Building a nanobody against a DUF6631 family protein, one change at a time

The target is a DUF6631 family protein from Enterobacteriaceae, and the sequence used here may be only one domain of it. The binder is a nanobody, a single antibody domain of 113 residues, numbered straight along the chain rather than by an antibody scheme. Each mutant was made from the best design so far, which we call the incumbent. The structures were computed, and so was the direction of every binding change; none of it was confirmed by measurement.

Target sequence: MMAEKNDDLTALISERDITINGESIVIHEYNFRDTLKYHREILCIVNKLTDVLMDKSEISTDEIKSIIADHYDIVVTLVAGSVNKSVEWVNGINGQDAVDLFDWWWVVNSPFFITAVKRQEIYRDIRRKKAADKKGQMPD
Starting nanobody sequence: EVQLVESGGGVVQPGGSLRLSCVASRINLALHDFAWYRQTPGNQRDWLATIFWFGYKYYADSVKGRFTVSRDNAKNTVYLQMNSLRPEDTALYYCRDFTFGYWGQGTLVTVSS

The two are predicted to dock like this:
Amino acid sequence: MMAEKNDDLTALISERDITINGESIVIHEYNFRDTLKYHREILCIVNKLTDVLMDKSEISTDEIKSIIADHYDIVVTLVAGSVNKSVEWVNGINGQDAVDLFDWWWVVNSPFFITAVKRQEIYRDIRRKKAADKKGQMPD
Amino acid sequence: EVQLVESGGGVVQPGGSLRLSCVASRINLALHDFAWYRQTPGNQRDWLATIFWFGYKYYADSVKGRFTVSRDNAKNTVYLQMNSLRPEDTALYYCRDFTFGYWGQGTLVTVSS
Repeated sequence: MMAEKNDDLTALISERDITINGESIVIHEYNFRDTLKYHREILCIVNKLTDVLMDKSEISTDEIKSIIADHYDIVVTLVAGSVNKSVEWVNGINGQDAVDLFDWWWVVNSPFFITAVKRQEIYRDIRRKKAADKKGQMPD
Repeated sequence: EVQLVESGGGVVQPGGSLRLSCVASRINLALHDFAWYRQTPGNQRDWLATIFWFGYKYYADSVKGRFTVSRDNAKNTVYLQMNSLRPEDTALYYCRDFTFGYWGQGTLVTVSS
């Protein structure tokens, strides 16, 4: 009976209600079908984040936002999927509503993206080790 | 694996202040949301405050106006500034990675005369 109090206030958000252009919408965490449907878009964002995070020891929230936002066409597609709206609807949002949508979209979906980045970092480290092992065997 | 280490707990007089720190490792703090909780013996952990990745802060009514959550992404550290402390604030204080739900080990705060 006390689990609600400790675990679930705004924590571990799998969805979020937000108001955009006076309309109430729901931001949803990607399910399995979404990960297949948006595979290319997800991989693009994950690879870009991984590139920067493996190259830098420190990065600000604004730098992270800039990296994600530089792929506007990809982000619009991903956001549209998360709110079950068209790309056109998302493209029509302006001002503070666009900022709010982006900020809360990350809150809802960040566990998915952060996990994917960690997996990509591990994969790249394994490839790097295999390349080094192969190089060390070649000079015979 | 994510590791969260709280510090700054101790014994303080009523009306006093403490600043708790939570140092996160193996994550980039800028990507994550964080929360503070506290626990008294025999009870569930009580939520106190959340700070989101974009800087938005949200507080439990019981601590609003007395406690302030903040973050320093360059130091990979989240803070809880606790002012106007009362005996009922005596508890084990926990930092939580709010994005994934991982818990720190806690730091003890005792408010007594």

In its modelled pose, the starting design sat on a largely greasy surface of the target, using all three binding loops. In CDR1, N28 lay against the target's L53, while L31 nestled among I64, W106 and I114 and made a backbone hydrogen bond to W106. In CDR2, F52 met I13, W104 and V107, F54 met D103, W104 and V107, and between them W53 covered T61, K65 and W106. W53 also made two hydrogen bonds, one from its backbone to T61 and one from its side chain to the backbone of D103. In CDR3, F98 touched T10 and A11, T99 touched S110 and P111, and F100 sat against P111 and I114.

The first mutant was L31V/T99S, which trimmed two contact residues at once: L31, among the target's I64, W106 and I114, and T99, beside S110 and P111. The L31V/T99S variant was set against the incumbent, and its predicted binding was found to be far inferior. Neither new side chain could be placed with confidence. Both changes removed greasy bulk, which may have loosened the fit, but the pair was tested together and the blame cannot be divided.

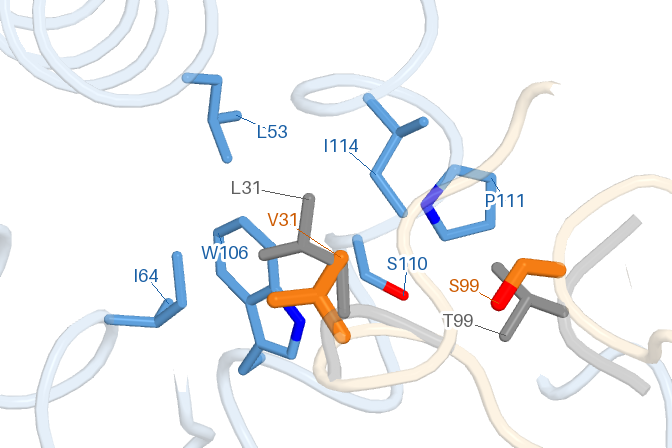
L31V and T99S, with the variant laid onto the earlier design's pose and the target's L53, I64, W106, S110, P111 and I114 drawn; the old side chains are gray, the new ones orange and the target's residues blue. In every panel, a dashed line is a polar contact in that particular model; the text goes by what most predictions agree on, which may be fewer bonds.

Next came A30G/R96Q. A30, in CDR1, only grazed the target's I59, S60, T61 and I64, and R96, in CDR3, was just as lightly placed by A11 and L12. So, the A30G/R96Q variant versus the incumbent: the variant was predicted to bind much weaker. G30 kept most of its faint contacts, and Q96 had no lasting one. Contacts this slight do not explain so large a drop, and the two changes were not separated.

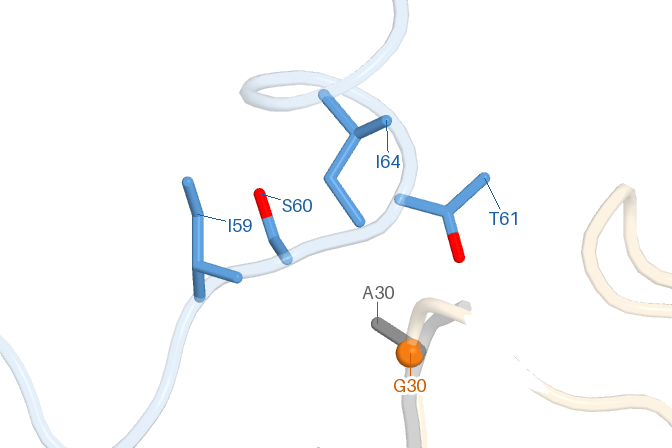
A30G, with the target's I59, S60, T61 and I64 drawn.

The third mutant, F52I, replaced the CDR2 phenylalanine that lay against the target's I13, W104 and V107. Swap in F52I and the binder ended up, by prediction, a weaker binder. I52 now met D103 instead. Its neighbor W53 lost its backbone hydrogen bond to T61 and its contacts with T61 and K65, gaining only I68, while F54 picked up K65. Isoleucine is smaller than phenylalanine and not aromatic, so it probably covered this surface less well.

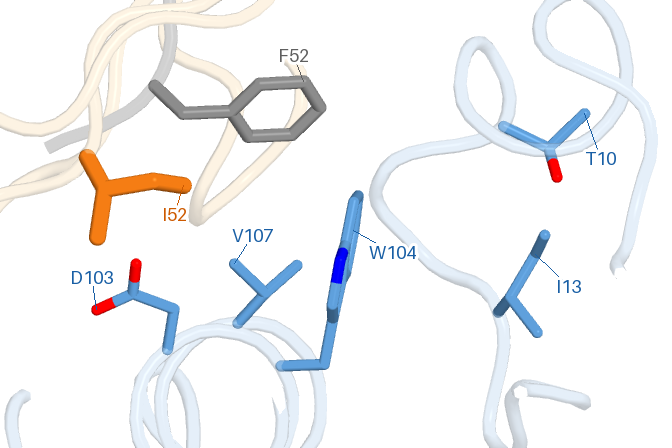
F52I, with the target's T10, I13, D103, W104 and V107 drawn.

F52V tried a still smaller side chain at the same place, again giving up the ring against I13, W104 and V107. The F52V variant was set against the incumbent, and its binding was predicted to be far inferior. The model could not settle on a position for V52. The likely reason is lost bulk: valine has even less to offer the target's large W104 than isoleucine has.

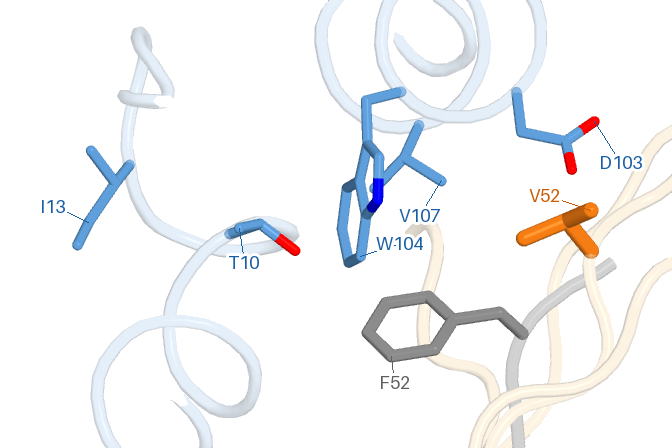
F52V, with the target's T10, I13, D103, W104 and V107 drawn.

F100K moved to CDR3, where F100 lay against the target's P111 and I114. So, the F100K variant versus the incumbent: the variant was expected to bind much weaker. K100 found no reliable position. Lysine carries a positive charge, and P111 and I114 give that charge nothing to pair with, so the change probably cost a greasy contact without buying a polar one.

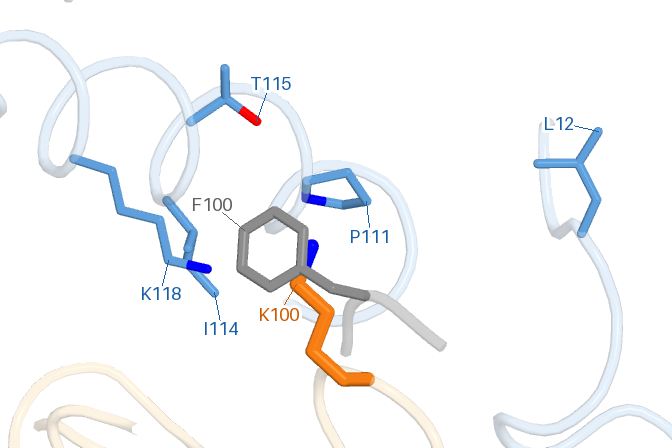
F100K, with the target's L12, P111, I114, T115 and K118 drawn.

D33G changed a CDR1 aspartate whose only contact was a light one with the target's V107. Swap in D33G and the binder became a weaker one, by prediction. G33 touched nothing steadily, and the whole pose shifted. F52 reached D103, W53 reached I68 and F54 reached K65, but W53 lost its backbone hydrogen bond to T61 and its contacts with T61 and K65. Glycine is the most flexible residue, so a less well-held loop may be part of the cause.

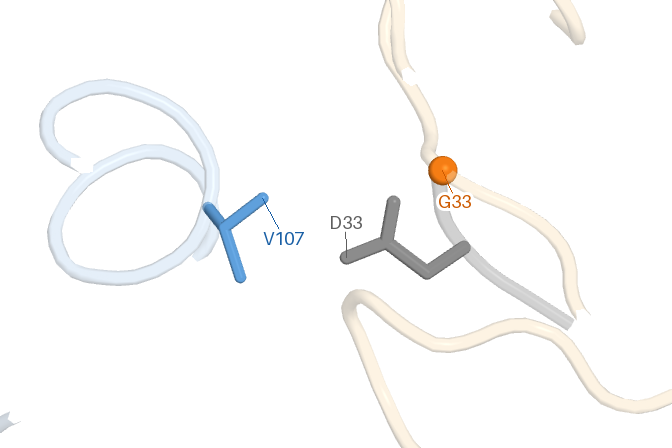
D33G, with the target's V107 drawn.

N28H/A30V made two changes in CDR1. N28 lay against the target's L53, and A30 brushed I59, S60, T61 and I64. The N28H/A30V variant was set against the incumbent, and its binding was predicted to be superior. H28 kept L53 and added E121, with a hydrogen bond to it, while V30 settled firmly against T61 and I64. A polar partner for an acidic residue and more greasy surface beside I64 both make sense, though the test does not say which mattered. This mutant became the incumbent.

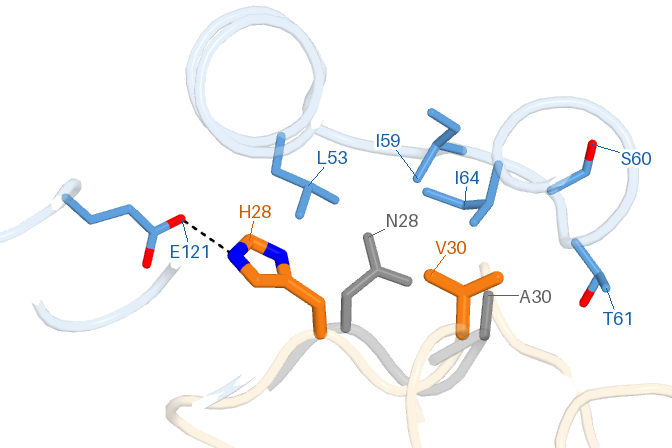
N28H and A30V, with the target's L53, I59, S60, T61, I64 and E121 drawn.

F54L then replaced the CDR2 phenylalanine that met the target's D103, W104 and V107. So, the F54L variant versus the incumbent: the variant was predicted to bind tighter. The pose shifted, and L54 landed on I64, K65 and I68. V30 exchanged T61 for I59, L31 exchanged I64 for L53, F52 gained D103, and W53 lost its backbone hydrogen bond to T61. Leucine is smaller and aliphatic, and probably suits the isoleucines it now met. F54L was carried forward.

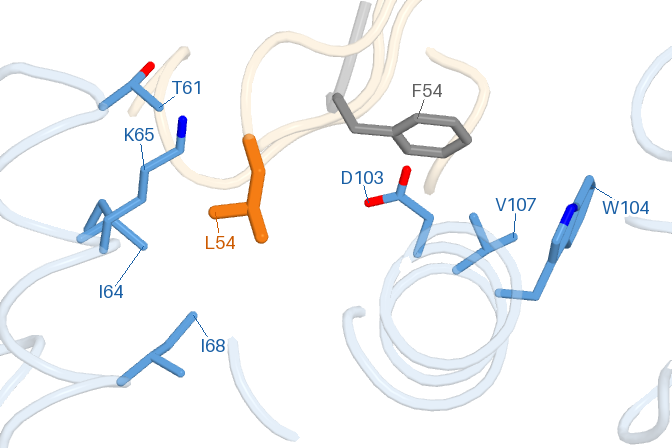
F54L, with the target's T61, I64, K65, I68, D103, W104 and V107 drawn.

H28N/Y58F returned position 28 to asparagine and took the hydroxyl off Y58. In the incumbent, H28 met the target's L53 and E121, with a hydrogen bond to E121, and Y58, in CDR2, lay against M1 and hydrogen-bonded to Q96. Swap in H28N/Y58F and the binder ended up, by prediction, a far weaker binder. N28 kept only L53, F58 had no lasting contact, and the pose shifted, with L54 gaining T61. Two hydrogen bonds disappeared together, a plausible cause, but the shares of the two changes remain unknown.

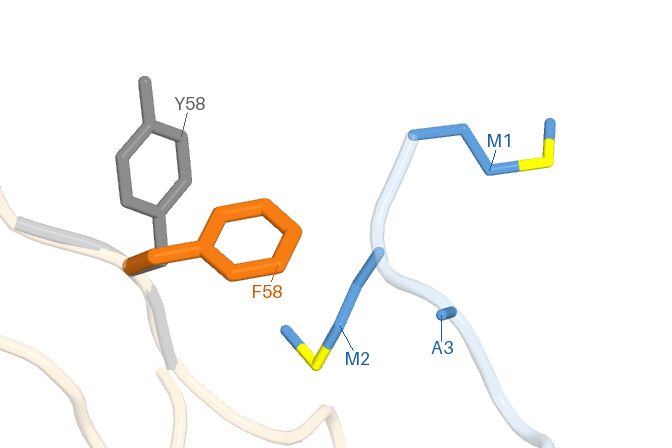
Y58F, with the old binder laid onto the new pose and the target's M1, M2 and A3 drawn.

L54E put an acid where L54 lay against the target's I64, K65 and I68. The L54E variant was set against the incumbent, and its modelled binding was found to be far inferior. E54 could not be placed with confidence. K65 might have welcomed a negative charge, but the two isoleucines could not, and that mismatch probably weighed more.

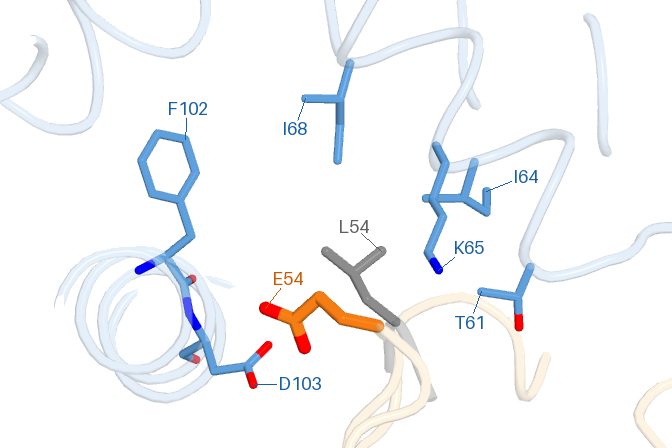
L54E, with the variant laid onto the earlier design's pose and the target's T61, I64, K65, I68, F102 and D103 drawn.

W53M replaced the large CDR2 tryptophan, which by now met the target's I64, I68 and W106. So, the W53M variant versus the incumbent: they were predicted to bind about the same. M53 kept I64 and W106 and exchanged I68 for F102. R71, in the framework, gained a hydrogen bond to T61, while L54 lost I64. Methionine is also long and greasy, which may be why it could stand in here. With no gain, the incumbent stayed.

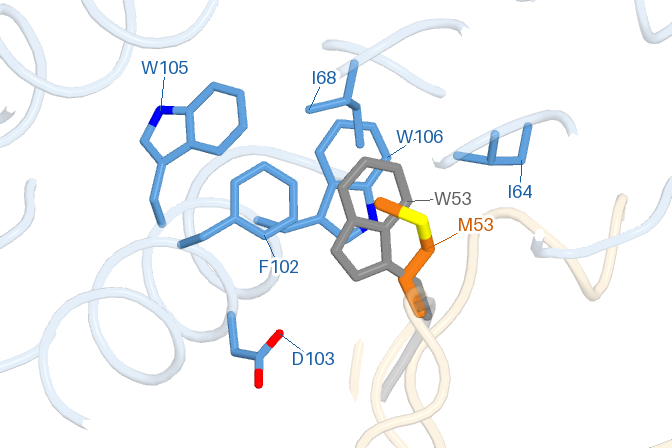
W53M, with the target's I64, I68, F102, D103, W105 and W106 drawn.

L54N went back to position 54, offering a polar amide in place of the leucine on I64, K65 and I68. Swap in L54N and the binder was predicted to end up much weaker. The pose shifted and N54 met only D103. L31 regained I64, Y37 hydrogen-bonded to the backbone of T10 and W47 reached L9, but F52 lost D103, W53 lost I68 and Y56 lost V99. Asparagine's polarity probably suited the isoleucines poorly.

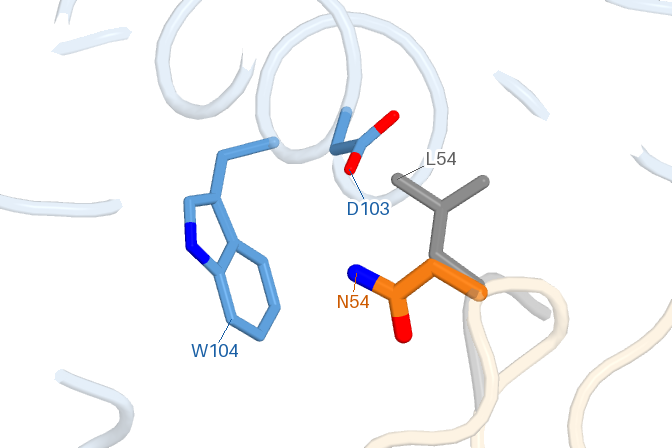
L54N, with the old binder laid onto the new pose and the target's D103 and W104 drawn.

D33P returned to the CDR1 aspartate, which in the incumbent lay against the target's V107. The D33P variant was set against the incumbent, and its binding was predicted to be superior. P33 kept V107 and added W106. Elsewhere W53 gained W105, Y58 gained A3, and R71 gained a hydrogen bond to T61. Proline is uncharged, greasy and rigid, which probably suits a spot between a valine and a tryptophan. This mutant became the incumbent.

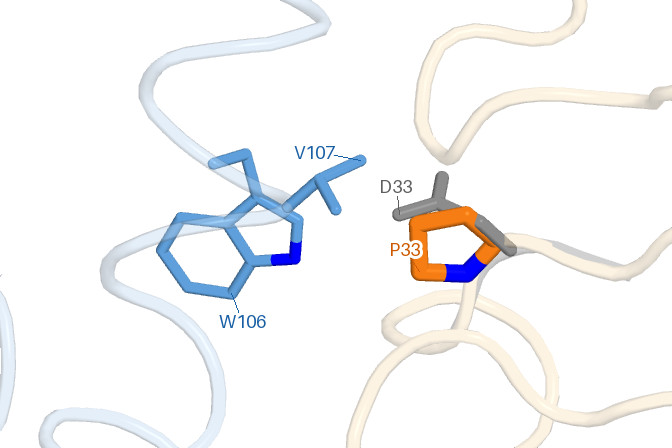
D33P, with the target's W106 and V107 drawn.

Y56H altered a CDR2 tyrosine that lay against the target's V99. So, the Y56H variant versus the incumbent: they were predicted to bind about equally well. H56 kept V99 and added D103, with a hydrogen bond to it. Against that, Y58 lost A3 and R96 lost its hydrogen bond to the backbone of D7. The local gain may simply have been offset by these losses. The incumbent stayed.

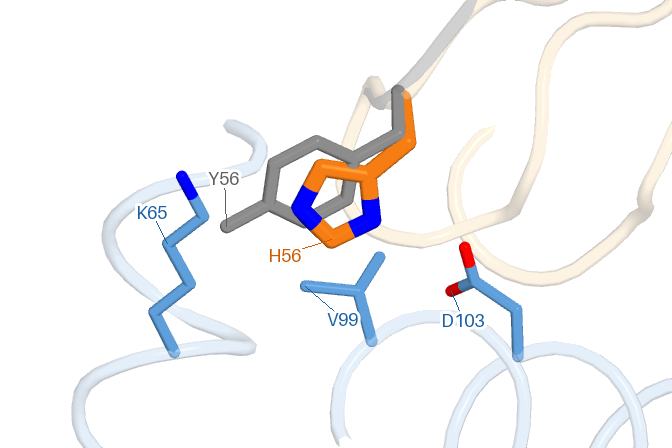
Y56H, with the target's K65, V99 and D103 drawn.

L54H tested histidine where L54 covered I64, K65 and I68. Swap in L54H and the binder was predicted to be a far weaker one. H54 kept K65 and met D103, but both isoleucines were lost. The pose shifted: W53 recovered its backbone hydrogen bond to T61 but lost W105, and Y58 lost A3 and its hydrogen bond to Q96. A polar ring is probably a poor substitute for leucine beside isoleucines.

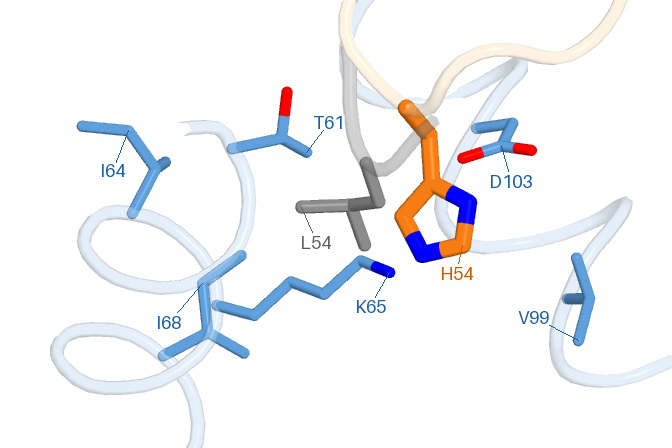
L54H, with the target's T61, I64, K65, I68, V99 and D103 drawn.

F52L asked again about the phenylalanine at 52, which now met the target's A3, D103, W104 and V107. The F52L variant was set against the incumbent, and its predicted binding was inferior. L52 kept all of these but A3. Y37 gained T10 and F98 gained L9, while Y58 lost A3 and its hydrogen bond to Q96, and R96 lost its bond to the backbone of D7. Leucine is greasy but lacks the ring, which again seems to count here.

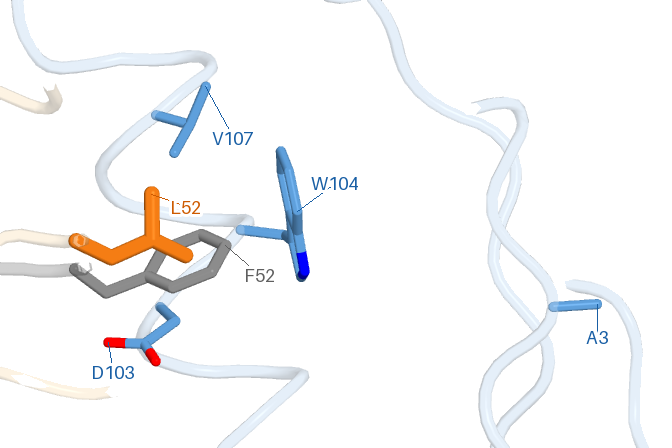
F52L, with the target's A3, D103, W104 and V107 drawn.

L54N was then tried a second time, now with P33 in place; L54 still lay against I64, K65 and I68. So, the L54N variant versus the incumbent: the variant was again predicted to bind much weaker. This time N54 had no dependable position at all. The same inference holds: a polar side chain gives these isoleucines little.

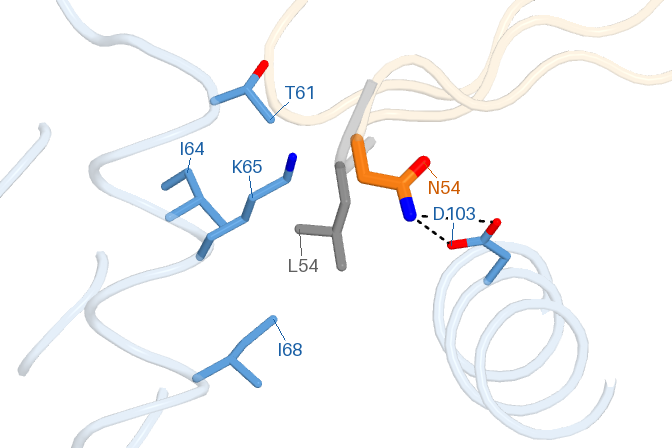
L54N, with the target's T61, I64, K65, I68 and D103 drawn.

The best design overall was therefore the D33P mutant, which carries N28H, A30V, D33P and F54L together. It was predicted to bind far better than the starting design, and its modelled interface is a confident one.

Final nanobody sequence: EVQLVESGGGVVQPGGSLRLSCVASRIHLVLHPFAWYRQTPGNQRDWLATIFWLGYKYYADSVKGRFTVSRDNAKNTVYLQMNSLRPEDTALYYCRDFTFGYWGQGTLVTVSS

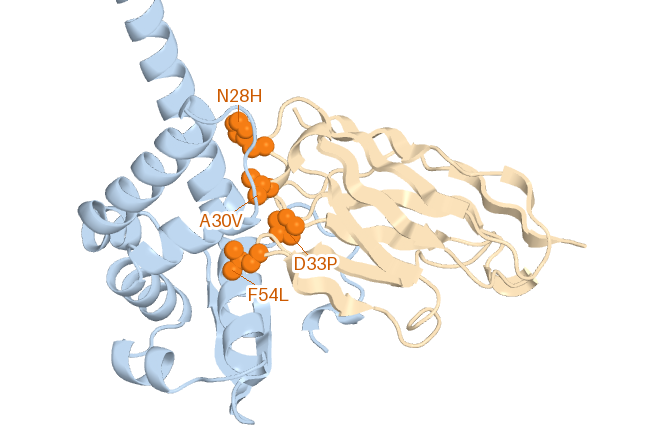
The whole final complex, with the target in pale blue, the binder in pale orange and the side chains that differ from the start as orange spheres.

What, then, does this target want from a binder? The predictions favor a greasy center with a few polar contacts around it. Position 54 gives the clearest lesson: leucine, against the target's I64, K65 and I68, was favored over phenylalanine, while asparagine, histidine and glutamate were all heavily disfavored. Position 52 wants phenylalanine, since leucine, isoleucine and valine all lost ground. Position 53 needs a large greasy side chain, but tryptophan and methionine served about equally. At 33, beside W106 and V107, proline was favored over aspartate, and glycine should be avoided. At 100, keep the aromatic ring against P111 and I114, and avoid lysine.

Other lessons carry more doubt, because changes came in pairs. Histidine at 28, facing E121, and valine at 30, beside I59 and I64, were favored together. Y58, with its hydrogen bonds to Q96 and D100, looks worth keeping, as do L31, T99 and R96, but none of these was tested alone. Position 56 tolerated either tyrosine or histidine. On the whole, the predictions favor matching greasy side chains to the isoleucines and tryptophans, and saving polar ones for places where a partner such as E121 is within reach.